# Reading a nanobody interface, one edit at a time

How does a small antibody domain hold a surface that is greasy in one patch and charged in the next? The target here is a DUF3124 domain-containing protein from Bradyrhizobium. The site mixes prolines and alanines with lysines, arginines and a few acids. A binder must cover the greasy parts without stranding polar groups, and place charges where they meet opposites.

The poses and verdicts below all come from computation; nobody has measured how tightly any of these designs bind.

Target sequence: MTAVPAENLAVSGSFYVPVYSSVSMSQGRLRADFSVTLSVHNTSETKPLVLKRIAYFDTEGKPVESYLKAPIALKPFATIEVFIPISDVRGGTGANFVVDWAAAGEIAEPAVEALMVGSVGPGHYAFISQGRPIRIVGKN

Starting nanobody sequence: QVQLQESGGGLVQAGGSLRLSCAASGSISGHSDTTWYRQAPGKQREWVATMNFLGKKDYASSVEGRFTLSRDNAKNTVYLQMNSLKPEDTAVYYCNLLDVEGDYWGQGTQVTVSS

Computed backbone of the complex, before any changes:
Amino acid sequence: MTAVPAENLAVSGSFYVPVYSSVSMSQGRLRADFSVTLSVHNTSETKPLVLKRIAYFDTEGKPVESYLKAPIALKPFATIEVFIPISDVRGGTGANFVVDWAAAGEIAEPAVEALMVGSVGPGHYAFISQGRPIRIVGKN
Amino acid sequence: QVQLQESGGGLVQAGGSLRLSCAASGSISGHSDTTWYRQAPGKQREWVATMNFLGKKDYASSVEGRFTLSRDNAKNTVYLQMNSLKPEDTAVYYCNLLDVEGDYWGQGTQVTVSS
């Protein structure tokens, strides 16, 4: 299901989302690996949000993966998720997603975040990294 | 700032071939996606094919097997080879380049396929 609307996509922007795929613990002698769930939420009650690209980069800034084949539209209040399994440690400690979005006109800013979940020994860890807008085009 | 120039459109008989070019100039990121869209009169703009920043190529089901993307990095140009053209492929074809700094469009090139 692609179906990028033909509408003029006059507004666009990008989010940067820090991701922690594998981190050092306990004085640096242990590694904790995390699964990662990126969620992108259309916060508009009425307007579709187009997602053009979801790109993943590793700690050194090297491109790792692209999670969309084609642009897609999220219905009002809909969410899309991208999952990185715990065994996928290509991102390392300082990975990131870049989420590029667009819309036909003014739209409420999307909510974008990553949830890391993992365990090391008896410890269980979950935390959220919030996306940061880094580019908005078409805003006055 | 990136400027895009599409070329290679024209009139062709059904079953024929054309190669479209999307040449990019200006400050081009090493992590960009190049996408072809098309729009027939009175219709919505339709996604055709994307070459992503990893070099992976994806195609709409309506053109898969007939259209092929390629790239010449020395010329900053992405090509769309269109074979076995059908009247339904008649449209203005637009090139789009997307990176974190911008979402850039060319002005389009007309492809007309006569039966």

Numbering runs sequentially along each chain. In the starting model, the binder's CDR2 residues F53 and L54 cover the target's P63 and its neighbors, while D58 lies against the target's K69. In CDR3, L98 rests on the target's K52 and D100, and D103 forms a salt bridge with K52. From CDR1, H31 makes a backbone H-bond to the target's R53. Framework residues R45 and W47 cover the target's A6, A70 and P71. This design is the first baseline.

## 1. T50S/L54H/K56S

What happens when three CDR2 residues change together? In the baseline, L54 sits against the target's P63, V64 and E65, while T50 and K56 only graze K69.

Prediction: the mutant is predicted to be strongly damaging, and the baseline stays. The model no longer settles on a binding mode. Swapping greasy leucine for polar histidine beside a proline may contribute, but the three edits are not separated.

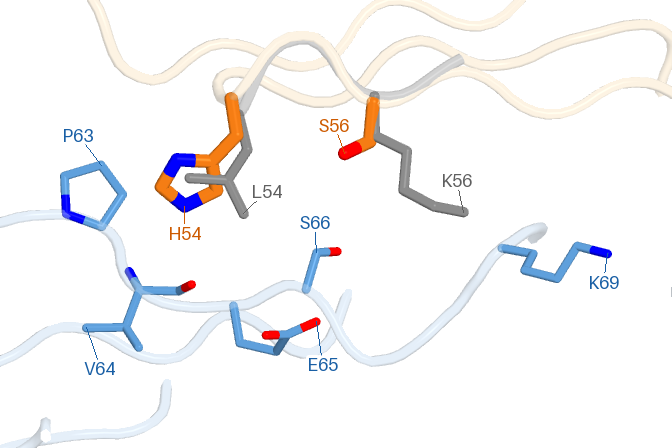
Close-up of L54H and K56S laid onto the earlier design's pose, near the target's P63, V64, E65, S66 and K69; old side chains are gray, new ones orange and target residues blue. The close-ups each come from a single predicted structure, whose polar contacts are dashed; the discussion ignores those that don't recur across predictions.

## 2. D33Y/F53T/L98Q

Can the binder trade two greasy contacts and an acid for other chemistry? D33 in CDR1 brushes the target's R53, F53 in CDR2 covers R53, A55, P63 and S66, and L98 in CDR3 rests on K52 and D100.

Prediction: this mutant is much less likely to bind, by the model, so the baseline is kept. No reliable pose emerges. Losing the broad phenylalanine surface is a plausible cause, though the blame cannot be divided among the edits.

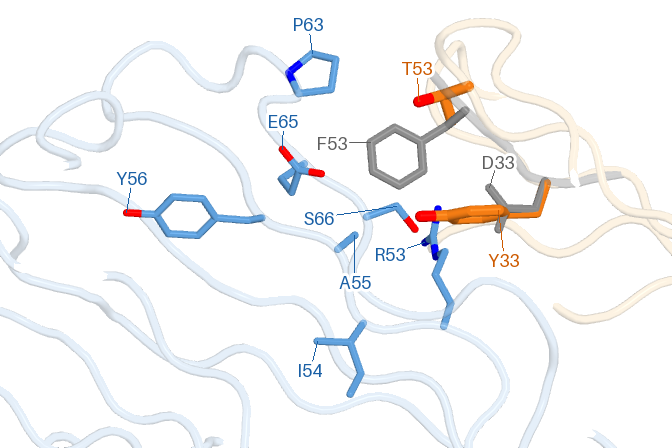
Close-up of F53T and D33Y laid onto the earlier design's pose, with the target's R53, A55, P63 and S66 among the residues drawn.

## 3. S32A/N52G/V100T

Do lighter contacts matter? S32 in CDR1 and N52 in CDR2 lightly touch the target's R53 and S66. V100 in CDR3 lies against the target's V98 and makes a backbone H-bond to R135.

Prediction: predicted binding is sharply reduced, and the baseline does not change. The model finds no dependable placement, so there are no new contacts to compare. Which edit is responsible stays open.

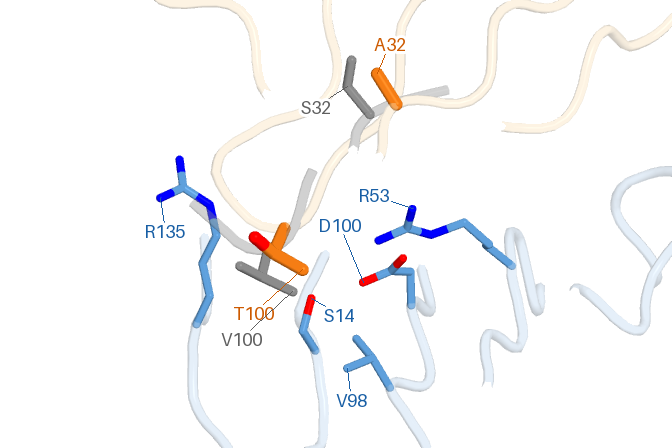
Close-up of V100T and S32A, with the target's S14, R53, V98, D100 and R135.

## 4. L98I

What if a CDR3 leucine is exchanged for its isomer? L98 sits on the target's K52 and D100.

Prediction: the mutant is predicted to bind better and becomes the new baseline. I98 keeps both contacts. Around it, the binder's N96 gains an H-bond to the target's K52 and D103 reaches S12, while L54 lets go of V64. Since the two side chains are equally greasy, the benefit probably comes through these neighboring shifts.

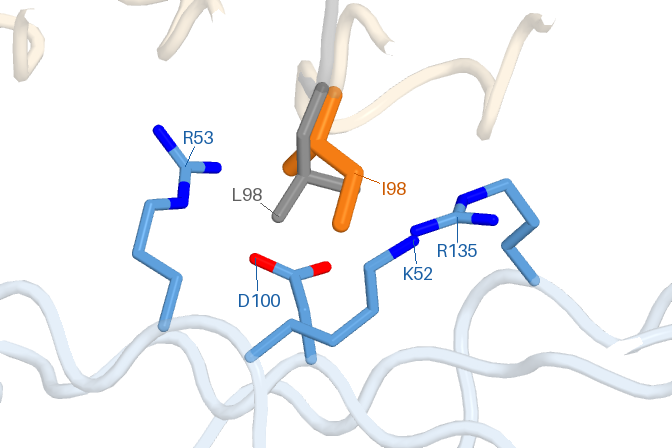
Close-up of L98I, with the target's K52, R53, D100 and R135.

## 5. D58N

Does the CDR2 acid D58 need its negative charge? It lies against the target's K69, which is positive.

Prediction: the mutant ranks better than the baseline and replaces it. N58 still rests on K69, and the binder's D103 gains an H-bond to the target's S12. The charge at 58 appears dispensable, perhaps because a neutral, polar asparagine also suits a lysine; the contacts do not fully explain the gain.

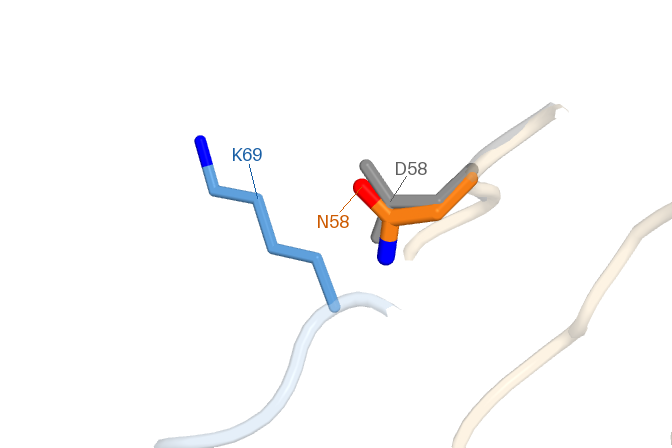
Close-up of D58N, with the target's K69.

## 6. T50A

What does the hydroxyl of T50 contribute? This CDR2 residue only skims the target's K69.

Prediction: the mutant is predicted to bind worse, so the baseline stands. A50 touches K69 just as lightly. Elsewhere the binder's T35 now meets the target's P71, and N58 gains an H-bond to the backbone of K69. Those are gains, so the contacts do not explain the drop.

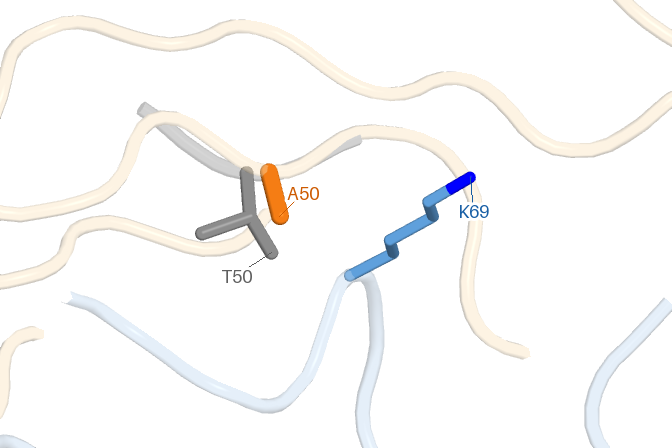
Close-up of T50A, with the target's K69.

## 7. L54V

Is a slightly shorter greasy side chain enough at CDR2 position 54? In the baseline, L54 covers the target's P63 and E65.

Prediction: the edit is predicted to be severely damaging and is not carried forward. V54 keeps P63 but loses E65. The binder's N52 settles on the target's S66, yet D33 loses its salt bridge with R53. Valine's smaller size may leave this patch poorly filled.

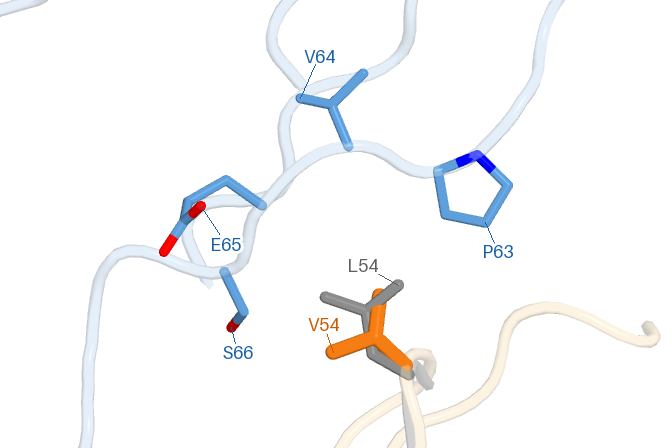
Close-up of L54V, with the target's P63, V64, E65 and S66.

## 8. H31N

Can asparagine stand in for H31 in CDR1? The histidine makes a backbone H-bond to the target's R53 and lies against F57 and P63.

Prediction: the edit is predicted to be tolerated, with no clear change in rank, and the baseline remains. N31 keeps the backbone H-bond and F57 but drops P63. The binder's L54 regains V64 while D103 loses its H-bond to S12. The ring seems unnecessary, perhaps because the backbone makes the H-bond.

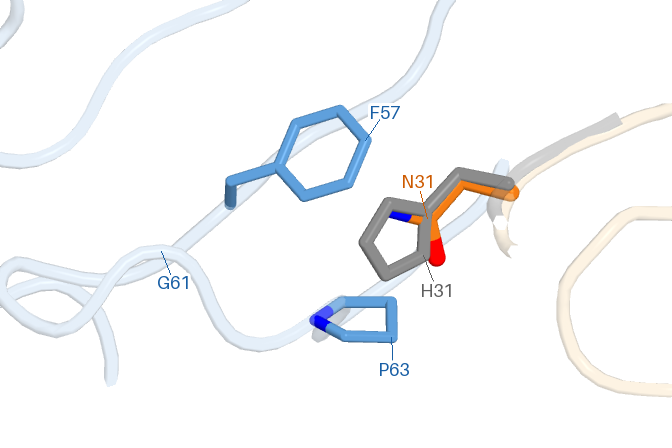
Close-up of H31N, with the target's F57, G61 and P63.

## 9. L54D

What if position 54 carries a negative charge instead of leucine's greasy surface? L54 covers the target's P63 and E65.

Prediction: predicted binding is reduced, and the baseline is retained. D54 touches E65 and S66 and makes an H-bond to the backbone of S66; the binder's N52 also bonds to S66. Against that, D33 loses its salt bridge with R53, F53 its contact with R53, and D103 its H-bond to S12. An acid beside the target's acidic E65 is a likely mismatch.

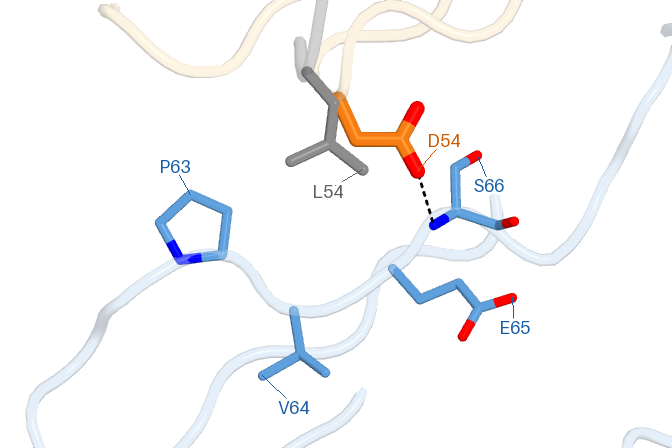
Close-up of L54D, with the target's P63, V64, E65 and S66.

## 10. L54A

How much of leucine's bulk matters here? L54 again begins against the target's P63 and E65, and alanine is much smaller.

Prediction: the mutant ranks far worse, leaving the baseline in place. The model cannot commit to a pose. The likely reason is size: alanine offers too little greasy surface to cover P63.

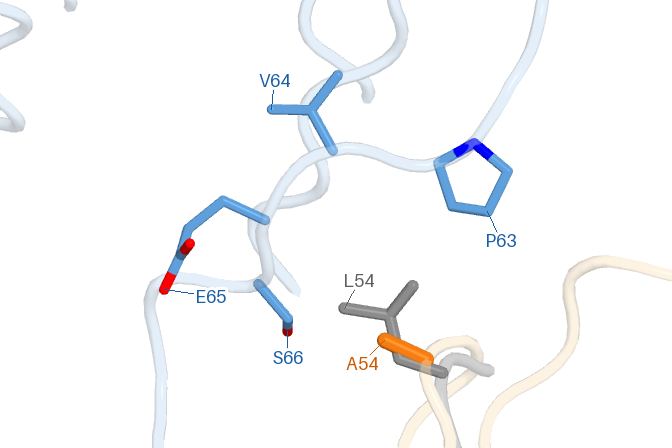
Close-up of L54A, with the target's P63, V64, E65 and S66.

## 11. D33E

Can a longer acid replace D33 in CDR1? The aspartate lies against the target's R53 and forms a salt bridge with it.

Prediction: predicted binding is about unchanged, and the baseline is kept. E33 still lies on R53, though the salt bridge is no longer modelled, and the binder's I98 now touches R53 too. The retained negative charge near an arginine may be why the longer side chain is accepted.

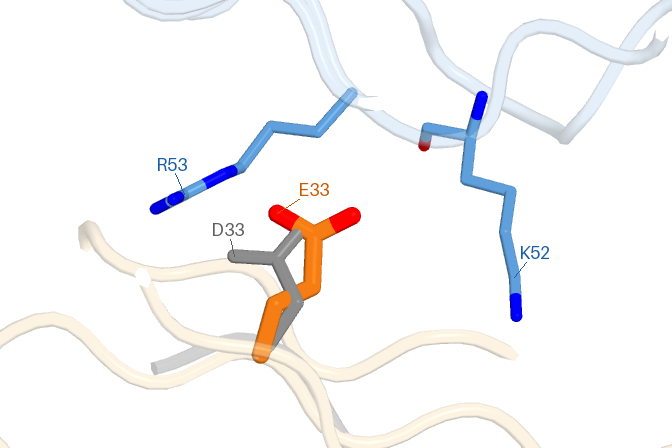
Close-up of D33E, with the target's K52 and R53.

## 12. H31N/N96G/E101R

What happens when H31N returns with two CDR3 edits? H31 makes its backbone H-bond to the target's R53 and touches F57 and P63, N96 makes an H-bond to K52, and E101 grazes R135.

Prediction: the mutant is much less likely to bind, by the model, and the baseline holds. The pose moves. G96 has no lasting contact, and R101 skims the target's I136, V137 and G138. The binder's D33 loses its salt bridge with R53, and I98 loses D100. Since H31N alone is tolerated, suspicion falls on the other edits or the combination; putting a positive arginine near the target's R135 may hurt.

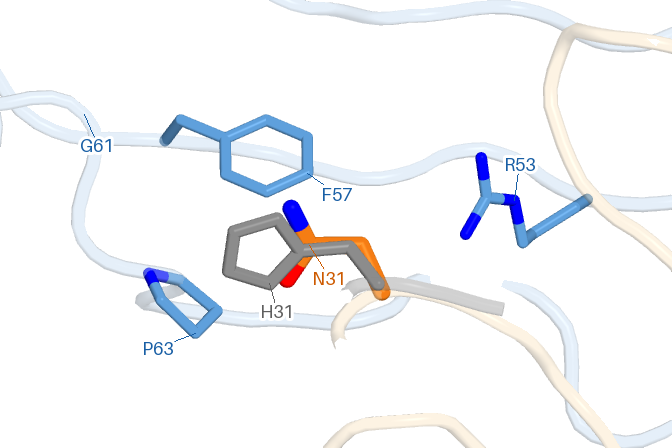
Close-up of H31N, with the target's R53, F57, G61 and P63.

## 13. G30D

Does a new charge matter away from the contact surface? G30, in CDR1, has no lasting contact with the target.

Prediction: the edit is predicted to be tolerated, with rank essentially level, and the baseline does not move. D30 makes no lasting contact either, which plausibly explains the indifference.

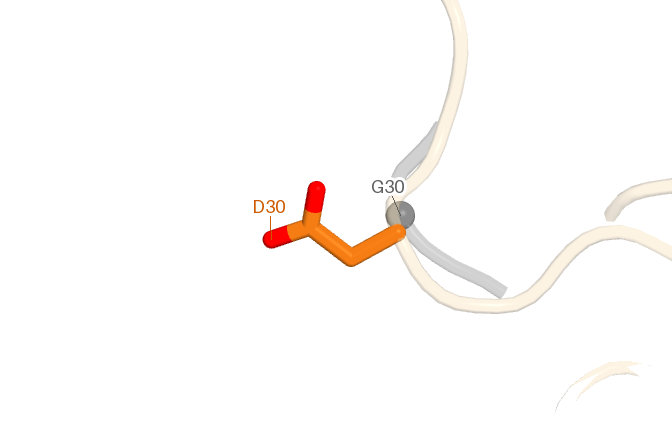
Close-up of G30D, where no target residue is close enough to be drawn.

## 14. D103G

What does the CDR3 acid D103 provide? It forms a salt bridge with the target's K52 and an H-bond to S12.

Prediction: the edit is predicted to be highly damaging, and the baseline survives. G103 merely grazes R135. The binder's N96 also loses its H-bond to K52, V100 its backbone H-bond to R135, and Y37 its contact with P71. Glycine has no charge to pair with K52, a probable cause of the loss.

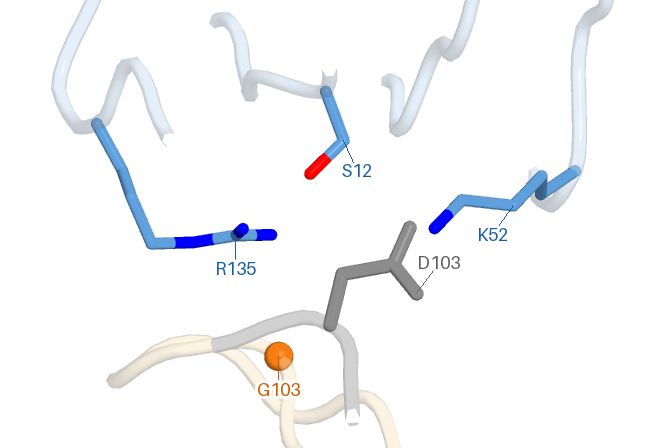
Close-up of D103G, with the target's S12, K52 and R135.

## 15. H31N/T50A/I98Y

Can two edits already seen alone work beside a new aromatic in CDR3? H31 makes a backbone H-bond to the target's R53 and touches F57 and P63, T50 skims K69, and I98 rests on K52 and D100.

Prediction: the mutant is predicted to be advantageous and becomes the baseline. The pose shifts. Y98 covers the target's K52, R53 and D100 and adds an H-bond to D100. N31 keeps only its backbone H-bond, A50 still skims K69, and the binder's W47 trades P71 for K69. Tyrosine's larger, aromatic yet polar side chain may help, but I98Y is not tested alone, so the credit stays shared.

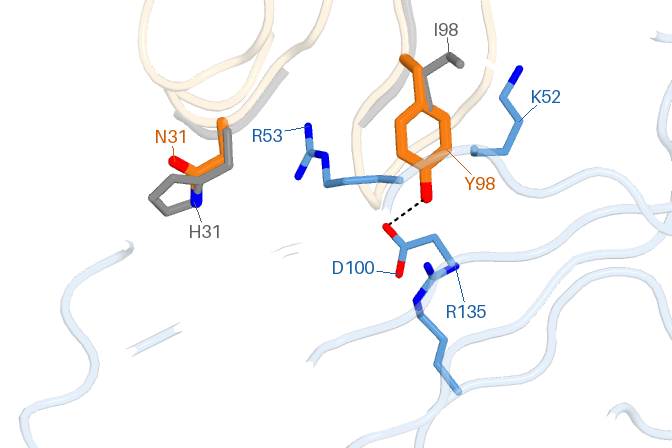
Close-up of I98Y and H31N, the old binder laid onto the new pose, with the target's K52, R53, D100 and R135.

## 16. D33W/T35F/L54Q

Would two large aromatics in CDR1 and a polar residue in CDR2 serve this surface? D33 has its salt bridge with the target's R53, T35 brushes P71, and L54 covers P63 and E65.

Prediction: predicted binding is greatly reduced, and the baseline stays. The model offers no trustworthy pose. Losing the negative charge facing R53 may matter, but the three edits cannot be told apart.

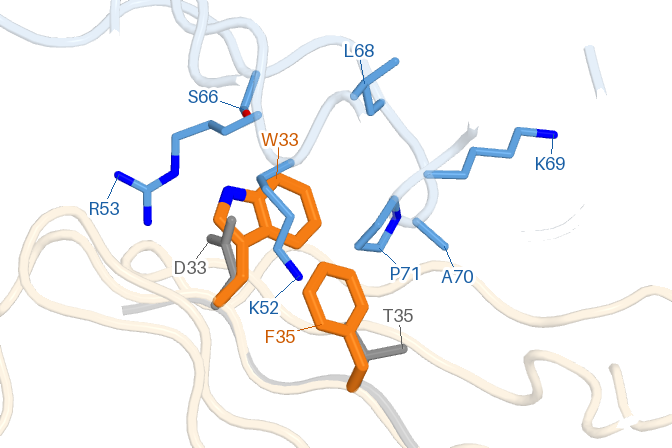
Close-up of D33W and T35F laid onto the earlier design's pose, with the target's R53, K69, A70 and P71 among the residues drawn.

## 17. L54F

If smaller residues are a problem at position 54, what about a larger greasy one? L54 covers the target's P63 and E65.

Prediction: the mutant ranks far worse, and the baseline is unchanged. F54 touches more of the target, adding V64 and S66 to P63 and E65. The listed contacts therefore do not explain the result; more contact is not automatically better.

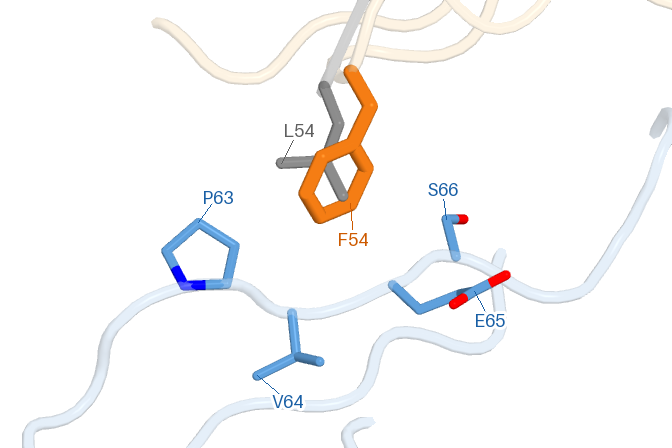
Close-up of L54F, with the target's P63, V64, E65 and S66.

## 18. V100Q

Does CDR3 position 100 need a greasy side chain? In this baseline, V100 just brushes the target's R135.

Prediction: the edit is predicted to be tolerated, ranking about the same, and the baseline remains. Q100 rests on the target's D100 and makes an H-bond to it. Glutamine's polarity suits that acid, but the new contact brings no clear predicted gain.

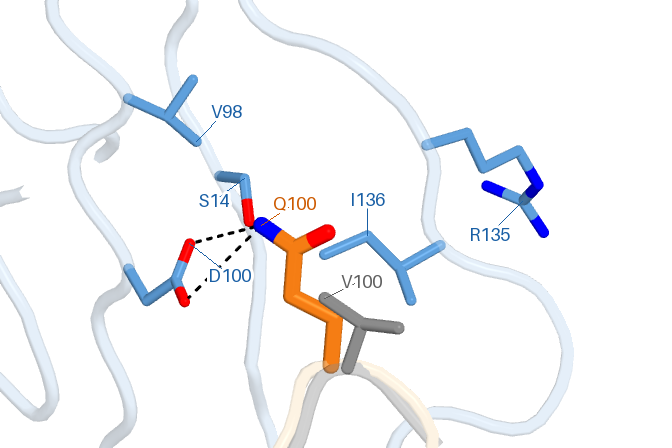
Close-up of V100Q, with the target's S14, V98, D100, R135 and I136.

## The final design

The overall best is the mutant from trial 15. It differs from the start by H31N/T50A/D58N/L98Y and is much more likely to bind than the start, by the model.

Final nanobody sequence: QVQLQESGGGLVQAGGSLRLSCAASGSISGNSDTTWYRQAPGKQREWVAAMNFLGKKNYASSVEGRFTLSRDNAKNTVYLQMNSLKPEDTAVYYCNLYDVEGDYWGQGTQVTVSS

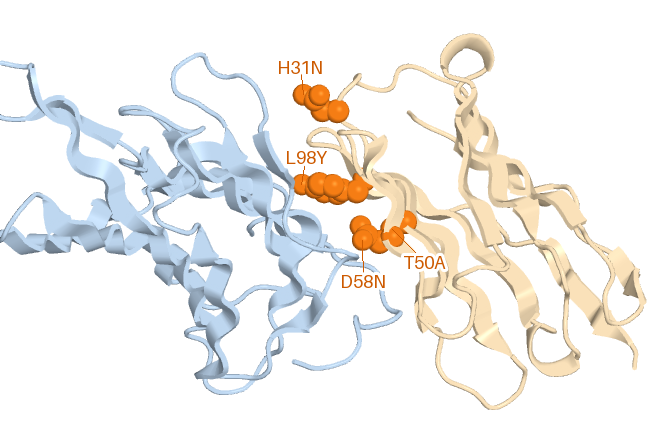
The whole final complex, with the target pale blue, the binder pale orange, and the side chains that differ from the start shown as orange spheres.

## What this target wants from a binder

The predictions favor leucine at binder position 54, over the target's P63 and E65. Valine, alanine, aspartate and phenylalanine each rank worse alone, so neither less bulk, a charge nor a larger ring is a safe replacement.

They also favor acids facing the target's basic residues. D103 pairs with K52, and its change to glycine is strongly damaging. At 33, near R53, aspartate and glutamate rank alike; tyrosine and tryptophan fail there, but only alongside other edits.

At 98, a side chain that covers K52 and D100 is favored. Isoleucine improves on leucine, and tyrosine appears in the best design, though with two companions. Neutral asparagine is preferred to aspartate at 58, beside K69.

Some positions are forgiving. Asparagine is accepted at 31, where the backbone makes the H-bond, and glutamine at 100. Alanine at 50 ranks worse alone yet sits in the best design, so its effect seems to depend on context. F53 covers a broad patch and looks worth keeping, but it is changed only in company; the framework contacts of R45 and W47 are never tested.

What to avoid, then, is disturbing L54 or removing the acid at 103, and judging an edit by its number of contacts alone.